Tuning a nanobody against an Ohr peroxiredoxin

The target is an Ohr subfamily peroxiredoxin from Actinomycetes: MRILYSTAATARGGRDGEVVSDDGVLDLDLAIPVELGGPGGDRTNPEQLFAAGYAACFSSTVQHLAGQRGLDVTGLEVTVKVGLAHERGVSDLVVTLVVAFPSSVDAGQVAELLEAAHQMCPYSRATRGNVEVTLQVASLV

The starting nanobody, numbered sequentially along its chain: DVQLQESGGGLVQAGGSLRLSCAASGSIDDLYSIGWWRQAPGKEREFVARIVLGEDPGLADSVKGRFTISIDSAENTLALQMNRLKPEDTAVYYCFAVDSGQYWGQGTQVTVSS

The two are predicted to dock like this:
Amino acid sequence: MRILYSTAATARGGRDGEVVSDDGVLDLDLAIPVELGGPGGDRTNPEQLFAAGYAACFSSTVQHLAGQRGLDVTGLEVTVKVGLAHERGVSDLVVTLVVAFPSSVDAGQVAELLEAAHQMCPYSRATRGNVEVTLQVASLV
Amino acid sequence: DVQLQESGGGLVQAGGSLRLSCAASGSIDDLYSIGWWRQAPGKEREFVARIVLGEDPGLADSVKGRFTISIDSAENTLALQMNRLKPEDTAVYYCFAVDSGQYWGQGTQVTVSS
Repeated sequence: MRILYSTAATARGGRDGEVVSDDGVLDLDLAIPVELGGPGGDRTNPEQLFAAGYAACFSSTVQHLAGQRGLDVTGLEVTVKVGLAHERGVSDLVVTLVVAFPSSVDAGQVAELLEAAHQMCPYSRATRGNVEVTLQVASLV
Repeated sequence: DVQLQESGGGLVQAGGSLRLSCAASGSIDDLYSIGWWRQAPGKEREFVARIVLGEDPGLADSVKGRFTISIDSAENTLALQMNRLKPEDTAVYYCFAVDSGQYWGQGTQVTVSS
């Protein structure tokens, strides 16, 4: 397998520290959210970073597949909900993908695109067989 | 479910010390996090200190250098050592734990007189 792109990010100070990408494009402060017993505030956390990356990746995958089918998905929105679950000393992620298509894409096309995207998306492939990932379709209204 | 029981509150003069304790029904070492929050009259509950599995202890800026948080694994208790207490530290102190859900103790009153 040939690597087409490589990047890195470095974290210091754990979940109350910081994370910076090797090119400095990401430069973010971290804090444990109040729901997890921390101070919260205007700082990010590993769960938000996972959700953001997955949403961007899945959105890109849907656009690619739609383009191959000649479908216009202008206005597509992908929301990734990430939950942190904990039991008996072990923490796991639970993920829901909520995808809203423009009305020009009919229900059959939506179902096909979502299934194909979930098979192709690198984040979906990385989580398969380990992380519970649920797909949902939403209306853009 | 995790049941939490606080103790050690009371009345103390400014500059004094108190040690709060929180007993947990299950092993503290299995929790995601455990810590202390406080609520002064007419104010929102605020973070004081916490221990998260695999992380260094964290304290609110307002108490750094005065409060220390620790776990006694043998006794299965969480402690909050409060030194150089100030009247603004007067509050109900709650033990708080995260596991399969969020769990609160009933609270213990700390009153710091000037």

All structures and binding outcomes here are computer predictions, not measurements.

Round 1 is D30Q+R50M. The binder's Asp30, in CDR1, makes backbone hydrogen bonds with the target's His86 and Gly89. Its Arg50, in CDR2, forms a salt bridge with target Asp16 and rests against Ile32 and Gly37. The pair makes a better predicted binder and becomes the working design. Gln30 keeps the backbone bonds. Met50 gives up the salt bridge but adds contact with target Gly38, while binder Glu55 now pairs with target Arg15. A flexible, nonpolar side chain may suit this glycine-rich loop, though either mutation could be responsible.

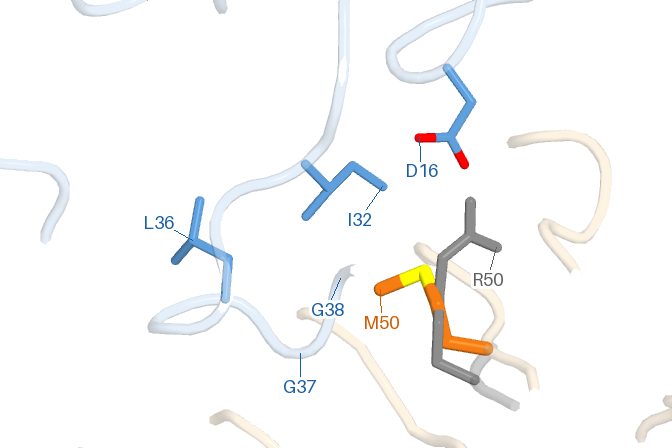
R50M beside target Asp16, Ile32 and Gly38, with the old side chain gray, the new one orange and target residues blue. Each close-up shows one of several predicted models, with close polar atoms joined by dashes; some don't hold up in repeat predictions, and the text doesn't count them.

Round 2 tries Y32A+M50H+E55W. The binder's Tyr32, in CDR1, lies against target Leu36, Leu84 and His86, and hydrogen-bonds to Arg15 and, through its backbone, His86. Met50 covers the glycine-rich loop, and Glu55 holds the new salt bridge. The result is a far poorer predicted binder, with no reliable placement on the target. Losing the aromatic ring is a plausible cause, but two other contacts change with it.

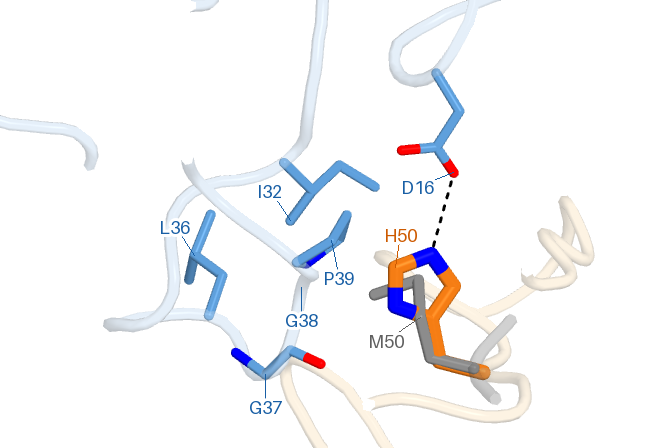
M50H near target Ile32, Gly37 and Gly38.

Round 3 brings S33T+V98L. The binder's Ser33 hydrogen-bonds to the backbone of target Leu36, and Val98, in CDR3, leans on the same leucine. Predicted binding is about unchanged, and the working design stays. Threonine keeps the bond and reaches target Gly37, leucine still meets Leu36, and a few neighboring contacts shift. Preserving the hydroxyl and the hydrophobic contact seems sufficient here.

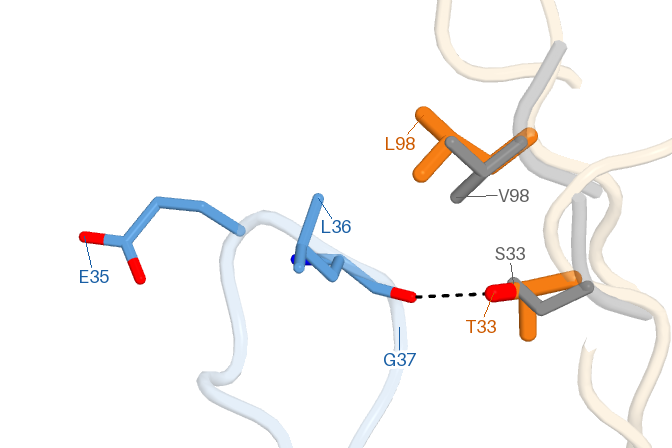
S33T and V98L beside target Glu35, Leu36 and Gly37.

In round 4, Q30D+M50R+E55S restores the starting residues at the Gln30 backbone contact and the Met50 loop contact, and removes the charge that pairs with target Arg15. Together they are predicted to destabilize the complex and are dropped. The binding geometry is uncertain, but the outcome agrees with round 1 in favoring Gln30 and Met50 as a pair, without revealing what Glu55 adds.

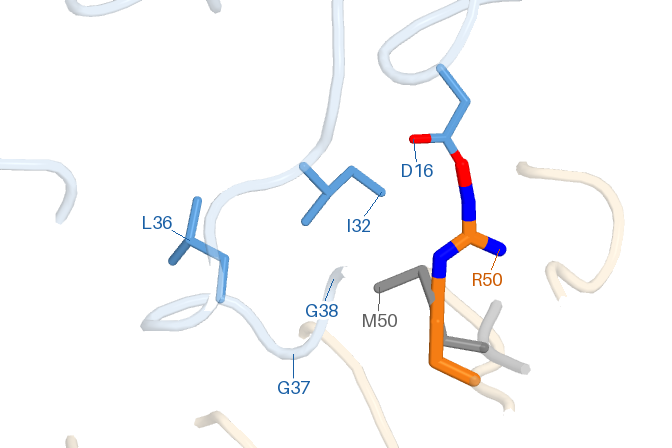
M50R near target Asp16, Ile32 and Gly37.

Round 5 combines L31N+S33Y+M50L. The binder's Leu31 only grazes target His86, Ser33 bonds to the Leu36 backbone, and Met50 sits against Ile32 and the glycines. This variant is a much poorer predicted binder and cannot be positioned with confidence. Tyrosine may be too bulky for a site where serine and threonine fit, although the other mutations could contribute.

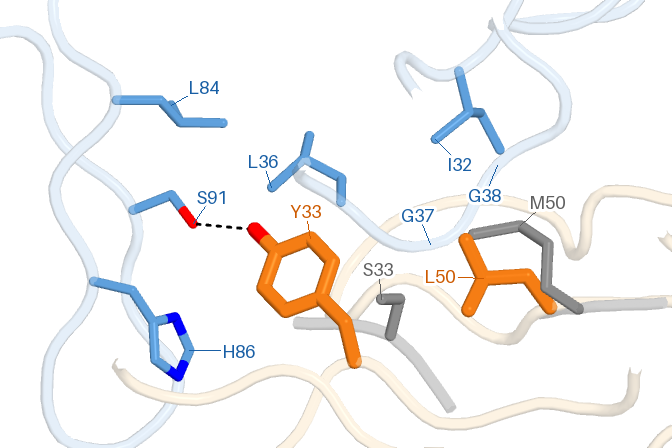
M50L and S33Y among target Ile32, Leu36, Gly37 and His86.

Round 6 is Y32S+V52L, changing the binder's ring against target Leu36, Leu84 and His86, and a CDR2 valine that brushes target Ile32. The prediction is a strongly destabilized complex with no dependable arrangement. Serine cannot cover the surface that tyrosine does, and a longer residue at 52 might add crowding.

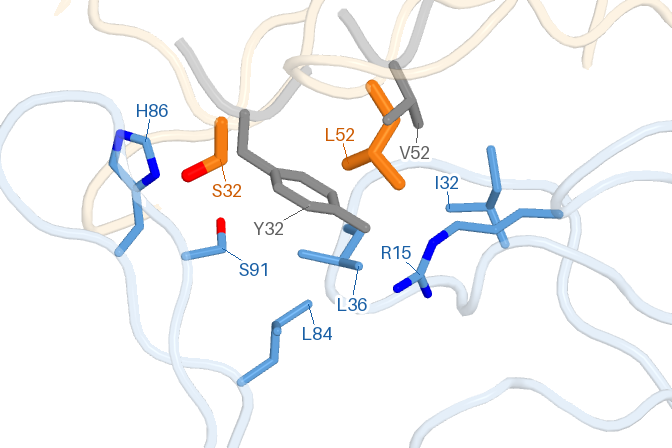
Y32S and V52L near target Ile32, Leu36, Leu84 and His86.

Round 7 tests L31E+V98A. The binder's Leu31 has slight contact with target His86, while Val98 rests on Leu36. A far poorer predicted binder results, with its orientation unresolved. Alanine may leave a gap beside Leu36 that valine or leucine fills, and a charge at 31 might unsettle CDR1.

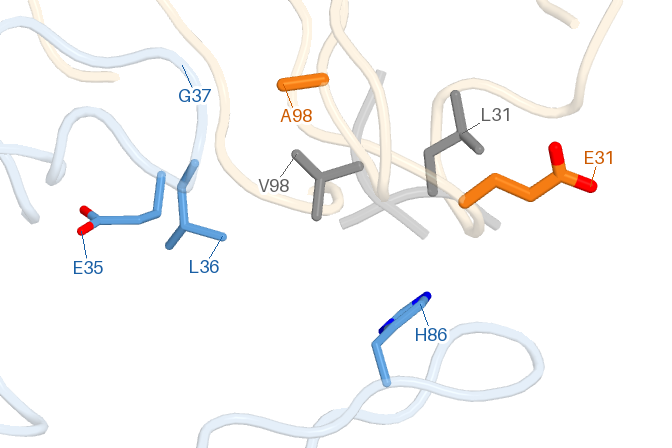
V98A and L31E near target Leu36 and His86.

Round 8, Y32V+D99I, alters the binder's Tyr32 over the two target leucines and His86, along with a CDR3 aspartate that skims His86, Glu87 and Arg88. These mutations are predicted to destabilize the complex greatly, leaving no trustworthy structure. If position 32 is responsible, hydrophobicity alone does not replace the reach of a flat ring.

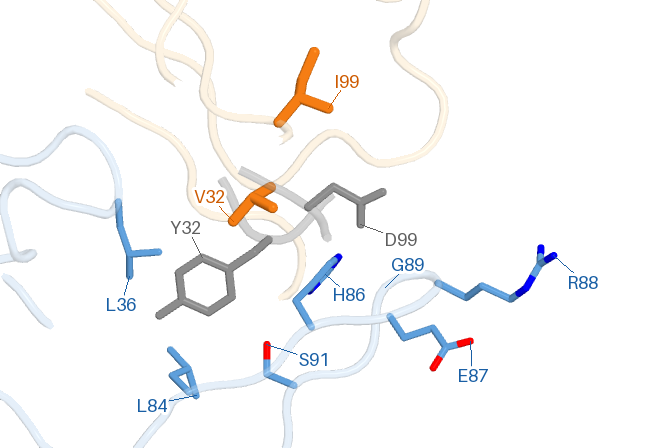
Y32V and D99I near target Leu36, Leu84, His86 and Arg88.

Round 9 makes Y32P+S100M+Q102R. Besides Tyr32 and its contacts around target His86, this changes two CDR3 residues: Ser100, bonded backbone to backbone with His86, and Gln102, bonded to the backbone of target Glu35. The design is a much poorer predicted binder, and its docking is unclear. Proline lacks both the aromatic ring and a backbone NH, so it could disturb packing and hydrogen bonding at once.

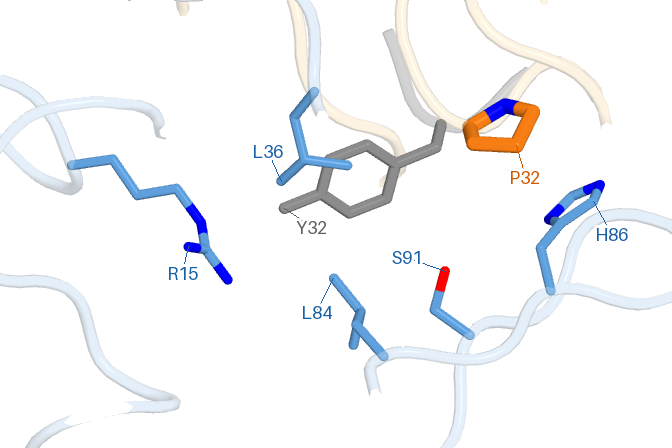
Y32P near target Leu36, Leu84 and His86.

Round 10 is Q30R+S100Q+Q102H. The binder's Gln30 bonds to target His86 and Gly89, Ser100 to His86, and Gln102 to Glu35. Predicted stability stays about level, so nothing is carried forward. Arg30 keeps only the His86 bond, Gln100 trades its bond for contact with target Glu87, and His102 both bonds to and rests against Glu35. These positions seem tolerant, though gains and losses may cancel.

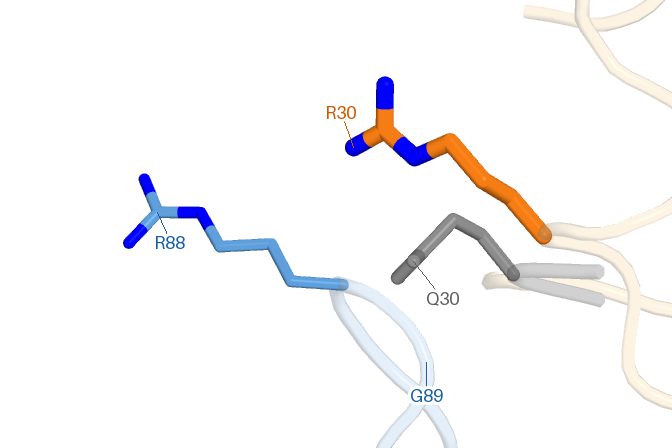
Q30R beside target Arg88 and Gly89.

Round 11 pairs Y32N+G58Y. The binder's Tyr32 covers target Leu36, Leu84 and His86, and Gly58, in CDR2, just reaches target Asp16. This is a poorer predicted binder, without a credible bound structure. Small, polar asparagine probably matches the leucines badly. The drop is milder than with the earlier Tyr32 replacements, for reasons the contacts do not show.

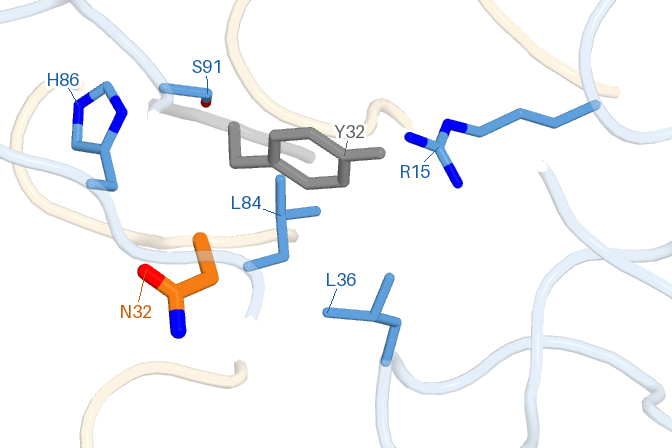
Y32N near target Arg15, Leu36, Leu84 and His86.

Round 12 tries L31F+S33P in CDR1, where Leu31 lightly meets target His86 and Ser33 bonds to the Leu36 backbone. The pair is predicted to destabilize the complex severely, and no clear binding mode emerges. Proline has no hydroxyl to offer and may bend the loop next to Tyr32.

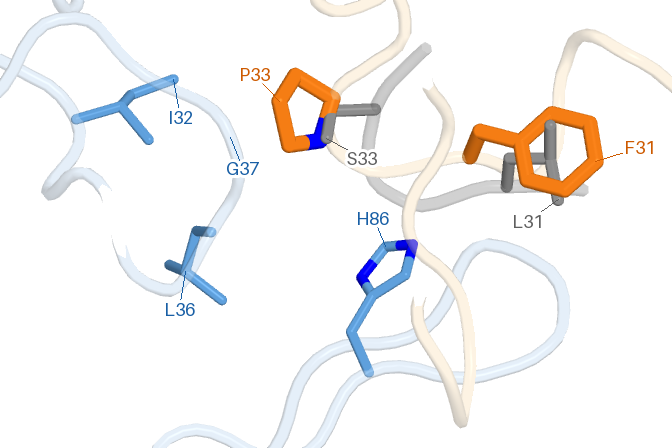
S33P and L31F near target Leu36, Gly37 and His86.

Round 13 is L31F+F96H, changing the binder's slight contact with target His86 and a CDR3 phenylalanine that lies against target Gly37. It gives a better predicted binder, which becomes the working design. Phe31 still only grazes His86, His96 lightly meets target Val34 and Gly37, and binder Gln102 loses its bond to Glu35, so the contacts do not explain the gain. Since Phe31 is tolerated here, proline is the likelier culprit in round 12.

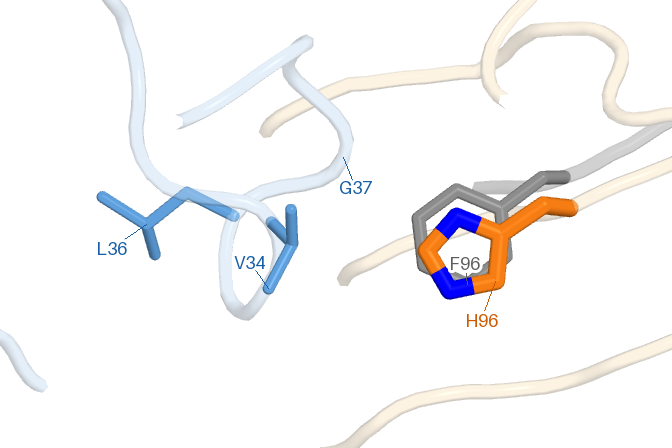
F96H beside target Val34, Leu36 and Gly37.

Round 14 introduces G58D+S100G. In the current working design, Gly58 brushes target Arg15 and Ser100 brushes His86. The variant is a poorer predicted binder and is set aside. Gly100 keeps its faint contact, but Asp58 presses against target Asp16, suggesting repulsion between the two negative charges.

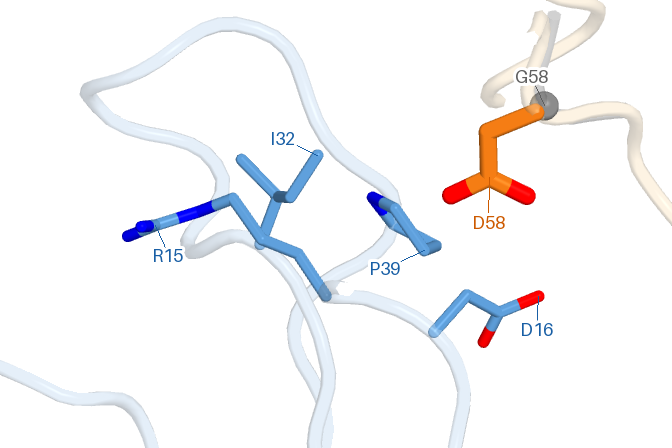
G58D beside target Arg15 and Asp16.

Round 15 tests Y32S+D99Y. The binder's Tyr32 still lies on target Leu36, Leu84 and His86, and Asp99 sits at the edge of His86 and Arg88. The complex is predicted to be far less stable, with no well-defined fit. A tyrosine in CDR3 apparently cannot make up for the one removed from CDR1.

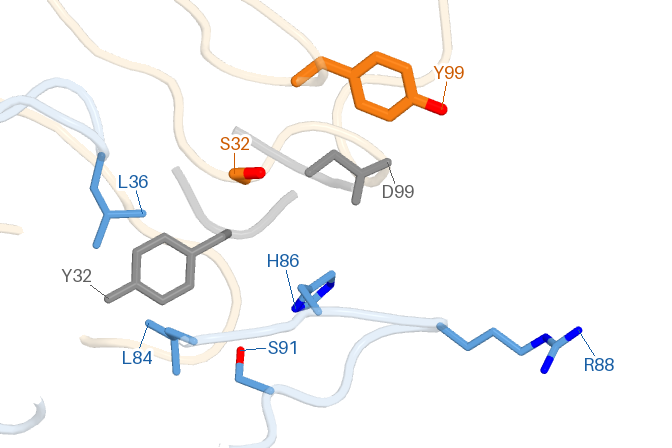
Y32S and D99Y near target Leu36, Leu84, His86 and Arg88.

Round 16 combines Q30Y+V52A+L53I. The binder's Gln30 hydrogen-bonds to target His86 and Gly89, Val52 rests on target Ile32, and Leu53 has no lasting contact. The trio is predicted to stabilize the complex and becomes the working design. Tyr30 retains the bonds made by its backbone and lays its ring against target Arg88 and Gly89, while Ala52 only skims Ile32 and Ile53 stays clear. The added aromatic surface is a likely reason, though it is not tested alone.

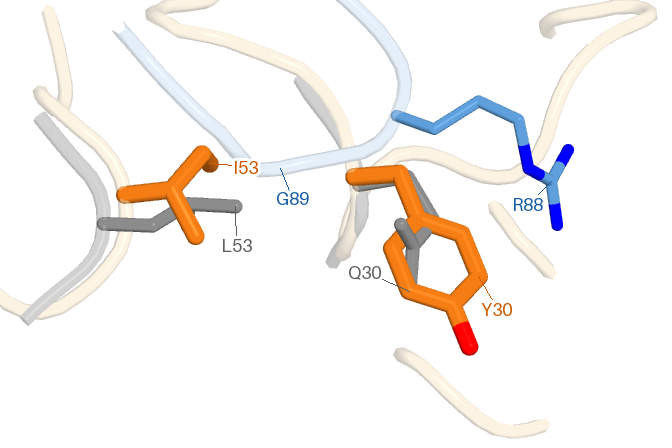
Q30Y and L53I, shown with target Arg88 and Gly89.

Round 17 is F31N+A52Y+D99Q. All three binder residues make only light contact: Phe31 with target His86, Ala52 with Ile32, and Asp99 with His86 and Arg88. The outcome is a far poorer predicted binder, which is discarded. Tyr52 gains contact with target Arg15 and Ile32, but Tyr30 loses its bond to Gly89, Tyr32 its bond to His86, and Met50 its contact with Gly38. The large ring may push the binder out of position, or Asn31 may reshape CDR1.

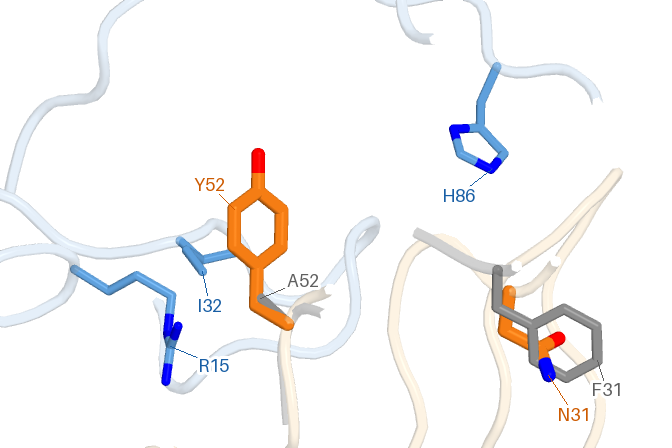
A52Y and F31N near target Arg15, Ile32 and His86.

The best design overall comes from round 16 and carries D30Y+L31F+R50M+V52A+L53I+F96H relative to the start: DVQLQESGGGLVQAGGSLRLSCAASGSIDYFYSIGWWRQAPGKEREFVAMIAIGEDPGLADSVKGRFTISIDSAENTLALQMNRLKPEDTAVYYCHAVDSGQYWGQGTQVTVSS

It is a far better predicted binder than the starting nanobody, although confidence in its modelled interface is only moderate.

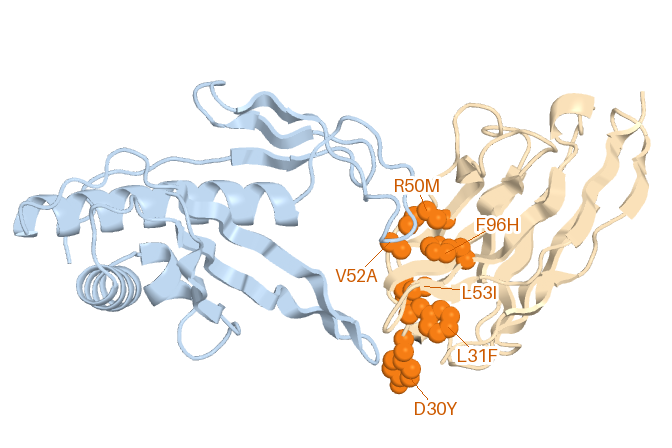
The final complex, with the target pale blue, the binder pale orange and side chains that differ from the start as orange spheres.

The predictions favor a binder that grips the target's loop from Ile32 to Pro39 and the stretch from Leu84 to Gly89. Tyr32 of the binder appears to bridge them: every variant replacing it is a poorer predicted binder, although each carries other mutations too. Beside it, the favored pattern is a tyrosine at 30 against target Arg88 and Gly89, a hydrophobic residue at 31, and serine or threonine at 33 to bond with the Leu36 backbone. The target loop is best covered by methionine at 50 and valine or leucine at 98, supported by framework Trp37 on target Val34, framework Phe47 on Gly38 and Pro39, and Gln102 on Glu35. Histidine is accommodated at 96.

With the caution that these mutations all come in combinations, the predictions argue against shrinking binder residue 32 or 98, proline at 32 or 33, a polar residue at 31, bulk at 33 or 52, and a negative charge at 58 next to the target's Asp16.